Trial-by-trial edits to a helical minibinder against a DUF465 domain-containing protein

The target, a DUF465 domain-containing protein, offers a binder a mixed surface. Acidic and basic side chains alternate along its helices, small greasy patches lie between them, and a polar loop with an exposed tyrosine joins the helical segments. A partner must cover the greasy patches without stranding the charges around them. The binder is a minibinder of 77 residues that meets this surface with two helices. Its structures and its binding verdicts alike come from calculation, and no experiment stands behind either.

The target sequence is: MTETEDNVETETFRRLERLRELRIEHRDLDDVIHRLQMDLYINEVQLRRLKKRKLLLKDQISRLESELIPDLNA

The starting binder sequence is: PEGMTEEEKRKARKILTDNIRNHIEIFEILSRIVERYEKRGDEDEEERRGMIEDFKDVMGNVASTIEKNKEAIKALQ

In silico complex, binder last:
Amino acid sequence: MTETEDNVETETFRRLERLRELRIEHRDLDDVIHRLQMDLYINEVQLRRLKKRKLLLKDQISRLESELIPDLNA
Amino acid sequence: PEGMTEEEKRKARKILTDNIRNHIEIFEILSRIVERYEKRGDEDEEERRGMIEDFKDVMGNVASTIEKNKEAIKALQ
Repeated sequence: MTETEDNVETETFRRLERLRELRIEHRDLDDVIHRLQMDLYINEVQLRRLKKRKLLLKDQISRLESELIPDLNA
Repeated sequence: PEGMTEEEKRKARKILTDNIRNHIEIFEILSRIVERYEKRGDEDEEERRGMIEDFKDVMGNVASTIEKNKEAIKALQ
């Protein structure tokens, strides 16, 4: 009984930690994109690739949020 | 080369120096992102590898820009 409940709580804890990490990465990547856009010299190809990666991070965040909050996005 | 006043050189050096500082910040942020991805050690999604590869490619271009700006500053002196 205790071991099963500990495993469920451990999984929730791991998902929360991953969500926190993904949100930090999304914020950091947003900062990089902003700095590159404000630069004197803009590399449009690289900016587009970074923006695509930011969208992928947002999708990963949304998927994790759906796992933690039933009926949120599905 | 003799068309630039000392004030124009100083302004140009400041612009280049500010650009270098900004690129150092970009490099540090991306390095932190890559480090976190490499330490995750989870399921090595193909997506994760692609992200690391893209970030490292940008880091290489950022380093190249820093070097070009350093050379431009030296040419102003």

In the starting model, the binder's first helix sets Ile26, Ile29, Leu30 and Ile33 against the target's Val32 and its surroundings, while Asn19, Asn22, His23, Arg36 and Tyr37 make polar contacts. The second helix contributes Met51, Phe55 and Val58, which lie near the target's Leu50, Arg53 and Leu57. This design is the first reference.

The first trial combines Met51Gln with Asn69Lys, both on the second helix. Applied to this binder, the pair is predicted to be beneficial for binding the target, and it becomes the reference. The contacts do not explain the gain. Met51 packs against the target's Arg53 and Leu57, whereas Gln51 only grazes Arg53, and residue 69 has no steady contact before or after. Elsewhere, the binder's Tyr37 gains a hydrogen bond to Arg53, but Arg36 loses its salt bridge with the target's Glu25.

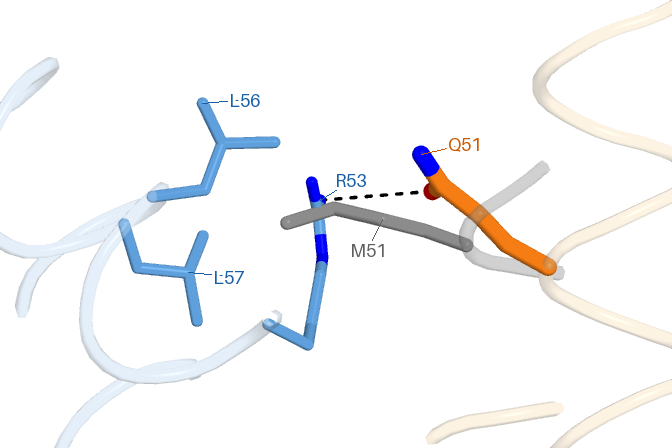
Met51Gln on the binder, with the old side chain in gray, the new one in orange and the target's Arg53, Leu56 and Leu57 in blue. In every panel, a dashed line is a polar contact in that particular model; the discussion ignores those that don't recur across predictions.

The second trial makes four edits: Asn19Lys, Asn22Ala and Glu25Arg on the first helix, and Asp57Glu on the second. A quick pass on the set suggests that it is binding-neutral by prediction, so the reference stays. Ala22 gives up the hydrogen bonds that Asn22 makes to the target's Arg35 and Asp39, and Arg25 sits near Arg35, a like charge. Glu57 reaches the target's Gln46 with its side chain, where Asp57 uses its backbone. Gains and losses may offset each other here, though the grouped edits cannot show it.

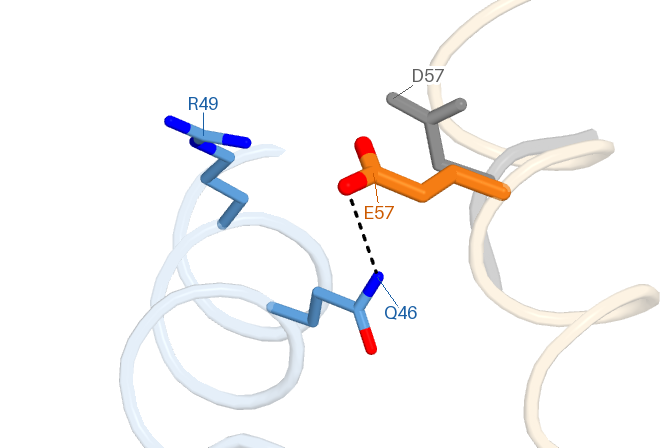
Asp57Glu on the binder, with the target's Gln46 and Arg49.

The third trial pairs Glu25Arg with Arg40His, the latter in the loop between the helices. Under these edits, the predicted affinity of the binder does not move appreciably, and the reference is kept. Arg25 again packs against the target's Arg35 despite the matching charge. Arg40 has a salt bridge with the target's Glu25 but also lies close to Arg18; His40 keeps only a faint contact with Glu21. The lost salt bridge may matter little because Arg40 also faces a like charge.

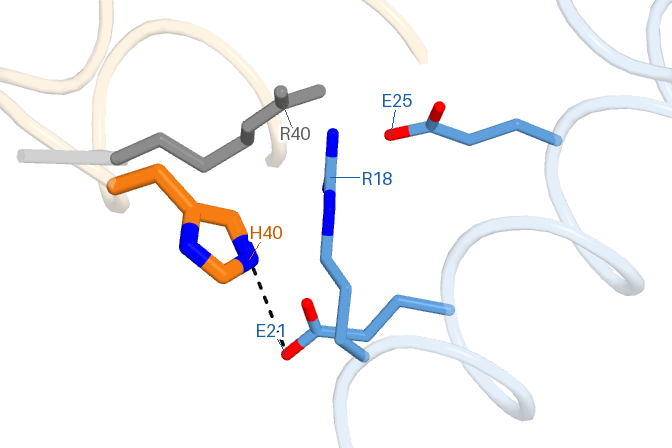
Arg40His on the binder, with the target's Arg18, Glu21 and Glu25.

The fourth trial joins Glu25Asp to Ile29Lys, on the first helix. Scored against the reference, the variant is judged far worse in predicted binding, and it is dropped. On paper the contacts look richer: Asp25 forms a salt bridge with the target's Arg35, and Lys29 forms salt bridges with Asp28 and Asp31 while still touching Val32. A likely reason is that a charged side chain suits the greasy contact with Val32 poorly, although the two edits are not separated.

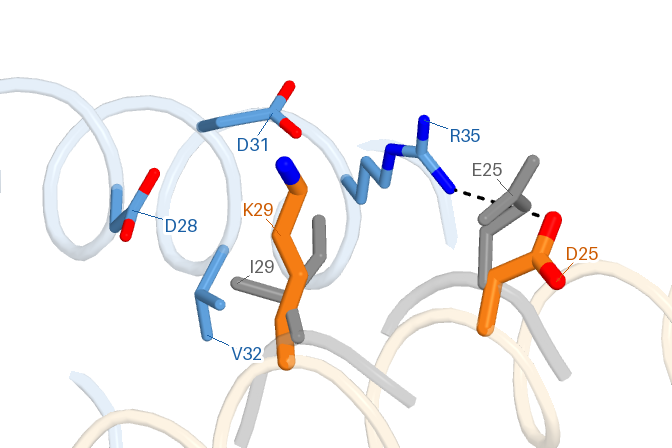
Ile29Lys and Glu25Asp on the binder, with the target's Asp28, Asp31, Val32 and Arg35.

The fifth trial introduces Asn22Phe alongside Glu25Arg. If they are introduced, the predicted verdict for binding is a large impairment, and the reference stands. Phe22 still packs against the target's Arg35 but loses every hydrogen bond that Asn22 makes to Arg35 and Asp39. Glu25Arg was neutral beside Arg40His, which points to Phe22. Since Ala22 was tolerated in a neutral set, the lost hydrogen bonds alone may not be the cause; the bulk of the aromatic ring in polar surroundings is a plausible one.

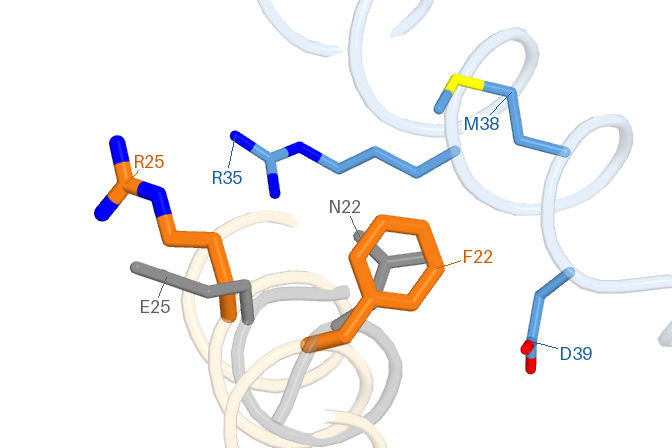
Asn22Phe and Glu25Arg on the binder, with the target's Arg35, Met38 and Asp39.

The sixth trial combines Asn22Glu with Ile33Asp. Assessed by prediction, the binder falls far below the reference, which is retained. Glu22 exchanges hydrogen bonds for a salt bridge with the target's Arg35. Asp33 replaces a greasy side chain with an acid beside the target's Asp28, and the binder's Arg36 loses its salt bridge with that same residue. The modelled pose also shifts. Repulsion between Asp33 and Asp28 probably contributes, but the pair leaves the blame shared.

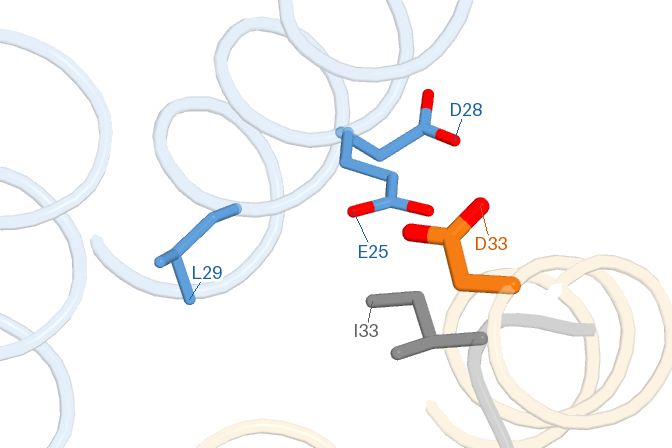
Ile33Asp on the binder, with the target's Glu25, Asp28 and Leu29.

The seventh trial makes two modest substitutions, Ile29Leu on the first helix and Asn61Ser on the second. Applied to this binder, they are predicted to be detrimental to binding the target, and the reference does not change. Leu29 keeps its packing on the target's Asp31 and Val32 but loses contact with Asp28. Ser61 preserves the hydrogen bond to Gln46. The altered side-chain shape at position 29 is therefore the likelier source of the loss, even with greasiness preserved.

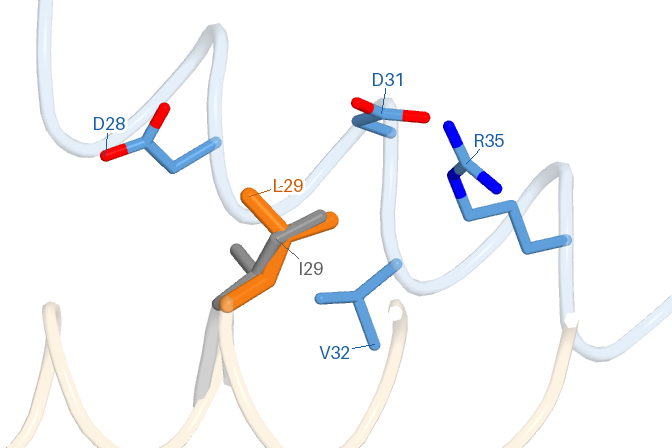
Ile29Leu on the binder, with the target's Asp28, Asp31, Val32 and Arg35.

The eighth trial changes four positions: Ile26Glu, Arg36Tyr, Asp54Tyr and Asn61Leu. A quick pass suggests that the set hurts predicted binding badly, and the reference holds. The model finds no trustworthy placement for this variant, so its new contacts cannot be read. In the reference, Ile26 packs on the target's Arg35 and Leu36, and Arg36 forms a salt bridge with Asp28. Putting an acid in the first place and removing the positive charge from the second may both cost binding.

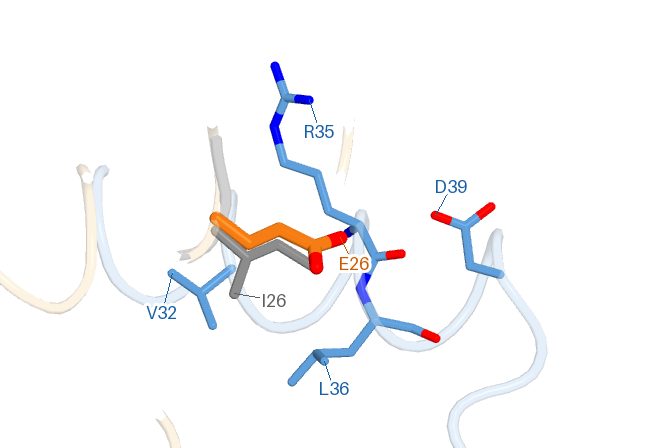
Ile26Glu on the binder, laid onto the earlier design's pose, with the target's Val32, Arg35, Leu36 and Asp39.

The ninth trial pairs Ile33Arg with Tyr37Gln on the first helix. Under these edits, the predicted affinity stays about where it was, and the reference remains. Arg33 packs on the target's Glu25 and Asp28 and forms a salt bridge with Asp28. Gln37 hydrogen-bonds to Glu25 instead of Arg53, while the binder's Arg36 moves its salt bridge from Asp28 to Glu21. A positive charge at position 33 plausibly suits these acidic neighbours, where Asp33 met a like charge.

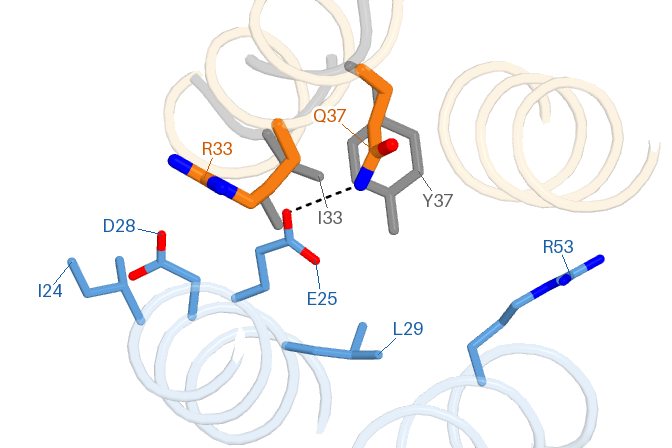
Ile33Arg and Tyr37Gln on the binder, with the target's Ile24, Glu25, Asp28, Leu29 and Arg53.

The tenth trial brings together Asn22Asp, Ile26Pro, Ile33Lys and Asp54Thr. Scored against the reference, this variant is judged far worse in predicted binding, and it goes no further. Again the model cannot place the binder reliably, so no new contact can be trusted. Proline is a poor fit inside a helix, and position 26 lies within the first one, so Ile26Pro is a reasonable suspect. The grouping does not prove it.

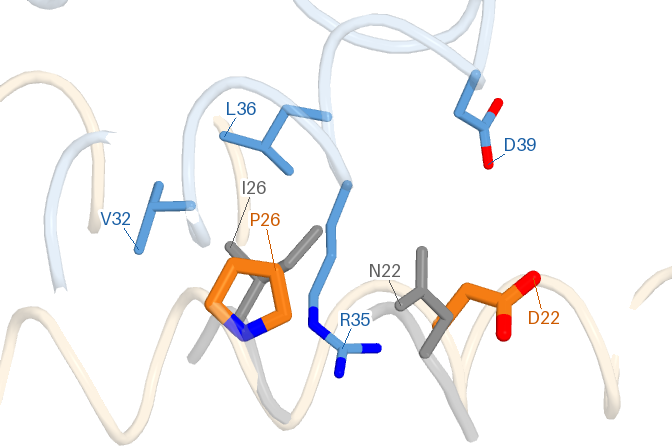
Ile26Pro and Asn22Asp on the binder, with the target's Val32, Arg35, Leu36 and Asp39.

The eleventh trial applies Gln51Met, which restores the starting residue, together with Asp54Phe. If they are introduced, the predicted verdict for binding is improvement, and the variant becomes the reference. Met51 packs on the target's Arg53, which Gln51 only grazes. Phe54 packs on Gln46, Arg49 and Leu50, where Asp54 has just a slight contact with Arg49. The larger greasy contact surface probably helps, but the two edits share the credit.

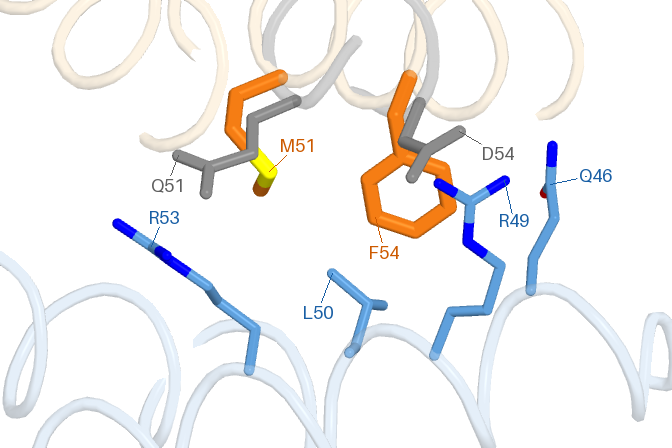
Asp54Phe and Gln51Met on the binder, with the target's Gln46, Arg49, Leu50 and Arg53.

The twelfth trial makes four edits: Asp18Arg, Asn19Arg, His23Ser and Lys70Leu. Assessed by prediction, the binder performs much like the reference, which is kept. Positions 18 and 70 make no steady contact in either version. Arg19 replaces a hydrogen bond to the target's Asp39 with a salt bridge, and Ser23 keeps its hydrogen bond to Asp39 while losing the packing of His23. The polar link to Asp39 thus survives in altered form, which may be why little changes.

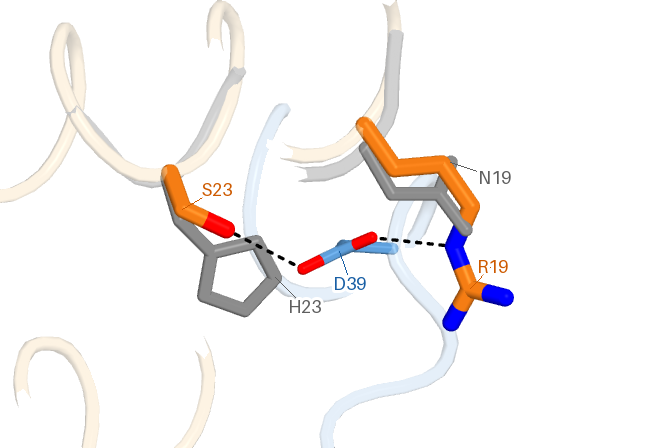
Asn19Arg and His23Ser on the binder, with the target's Asp39.

The thirteenth trial alters both helices with Ile29Tyr, Leu30Val, Met51Asp and Phe54Glu. Applied to this binder, the set is predicted to be strongly detrimental to binding the target, and the reference is unchanged. Tyr29 gains a hydrogen bond to Asp31 but loses contact with Asp28, and Val30 still packs on Val32. Asp51 and Glu54 form salt bridges with Arg53 and Arg49, yet Asp51 also approaches the target's Glu25. The pose shifts, and Asn22 loses its contacts with Arg35. Replacing greasy side chains with acids may weaken the second helix's hold, though no single edit is isolated.

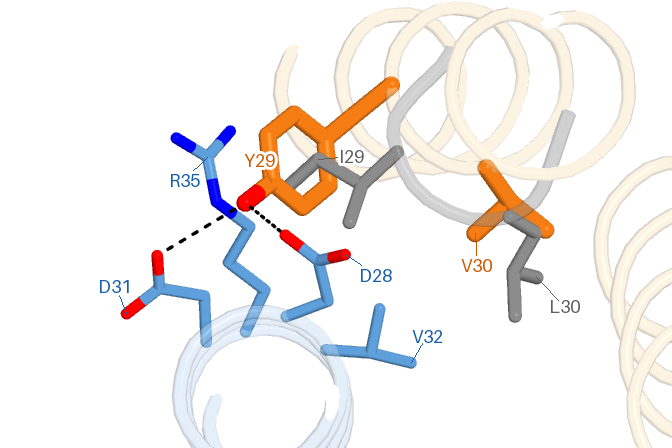
Ile29Tyr and Leu30Val on the binder, with the target's Asp28, Asp31, Val32 and Arg35.

The fourteenth trial combines His23Ser and Ile26Ala on the first helix with Phe55Tyr and Lys68Arg on the second. A quick pass suggests that the set helps predicted binding, and it becomes the reference. Ala26 still packs on the target's Arg35 and Leu36. Tyr55 leaves Leu29 and Leu50 for a hydrogen bond and packing with Glu25, and Arg68 gains packing on Tyr41. The binder's Asn19 now hydrogen-bonds to the backbone of Met38 and Leu40. These new contacts may account for the gain, but none can be credited alone.

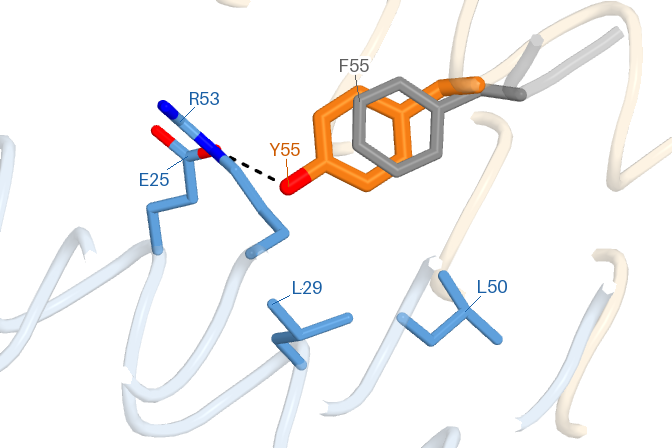
Phe55Tyr on the binder, with the target's Glu25, Leu29, Leu50 and Arg53.

The fifteenth trial pairs Asp18Leu with Asn61Ser. Under these edits, the predicted affinity does not move noticeably, and the reference stays. Residue 18 lacks a steady target contact either way. Ser61 keeps the packing of Asn61 on the target's Gln46 and adds a hydrogen bond. A small polar residue seems sufficient there.

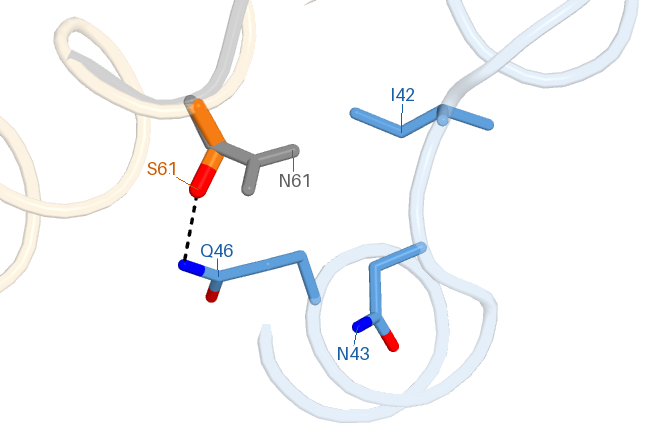
Asn61Ser on the binder, with the target's Ile42, Asn43 and Gln46.

The sixteenth trial makes four edits: Glu25Asp, Tyr55Val, Val58Asp and Thr65Tyr. Scored against the reference, the variant is judged far worse in predicted binding, and it is set aside. Asp25 keeps its packing and salt bridge with the target's Arg35. Val55, however, loses all steady contact, including the hydrogen bond to Glu25. Asp58 trades packing on Leu50 for packing on Gln46, and Tyr65 loses the hydrogen bond to Asp39 and the contact with Ile42. The combined losses on the second helix are a likely cause, but they cannot be ranked.

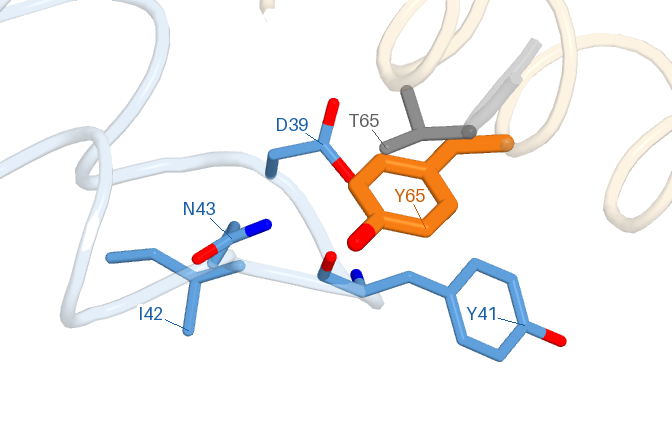
Thr65Tyr on the binder, with the target's Asp39, Tyr41, Ile42 and Asn43.

The seventeenth trial tests Glu25Arg with Arg68Lys. If they are introduced, the predicted verdict for binding is no clear change, and the reference is retained. Arg25 gives up a salt bridge with the target's Arg35 and meets a like charge, but it still packs there. Lys68 packs on Tyr41 as Arg68 does. That retained packing may be enough to hold binding level.

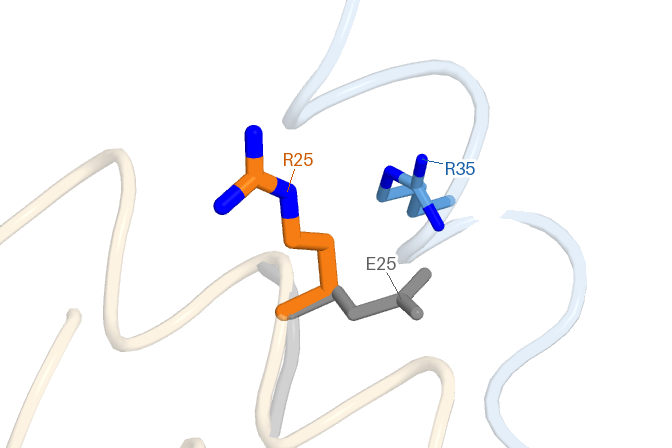
Glu25Arg on the binder, with the target's Arg35.

The best design overall is the one from the fourteenth trial, predicted to bind far better than the start. It differs from the start by His23Ser, Ile26Ala, Asp54Phe, Phe55Tyr, Lys68Arg and Asn69Lys.

The final binder sequence is: PEGMTEEEKRKARKILTDNIRNSIEAFEILSRIVERYEKRGDEDEEERRGMIEFYKDVMGNVASTIERKKEAIKALQ

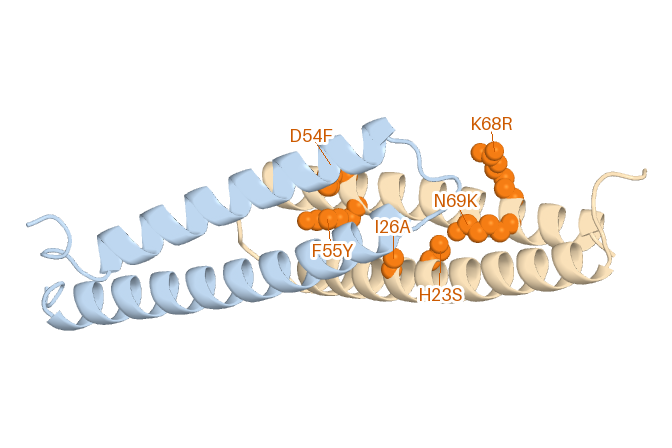
The whole final complex, with the target in pale blue, the binder in pale orange and the side chains that differ from the start as orange spheres.

Taken together, the predictions favor a binder whose first helix keeps a greasy core against the target's Val32 and Leu36. Position 29 is the most demanding: isoleucine outlasts leucine, lysine and tyrosine, although each was tried in company. Position 26 accepts alanine within a successful set, while glutamate and proline appear only in sets that fail badly. Position 33 allows isoleucine or arginine near the target's Asp28, and aspartate looks unwise. At position 22, asparagine serves well beside Arg35 and alanine appears tolerable, but phenylalanine is best avoided. Position 25 is forgiving, since arginine is repeatedly neutral there despite facing Arg35.

On the second helix, the predictions favor phenylalanine at 54 and tyrosine at 55, the first packing near Leu50 and the second meeting the target's Glu25, each supported only as part of a group. Position 51 stays unsettled, because methionine and glutamine each appear in an improving pair. Valine at 58 and threonine at 65 are sensible to keep, given the heavy loss when both change along with others. Position 61 needs only something small and polar for Gln46, and either arginine or lysine at 68 can cover Tyr41. The broader caution is that an added salt bridge does not reliably repay the loss of a well-packed greasy side chain.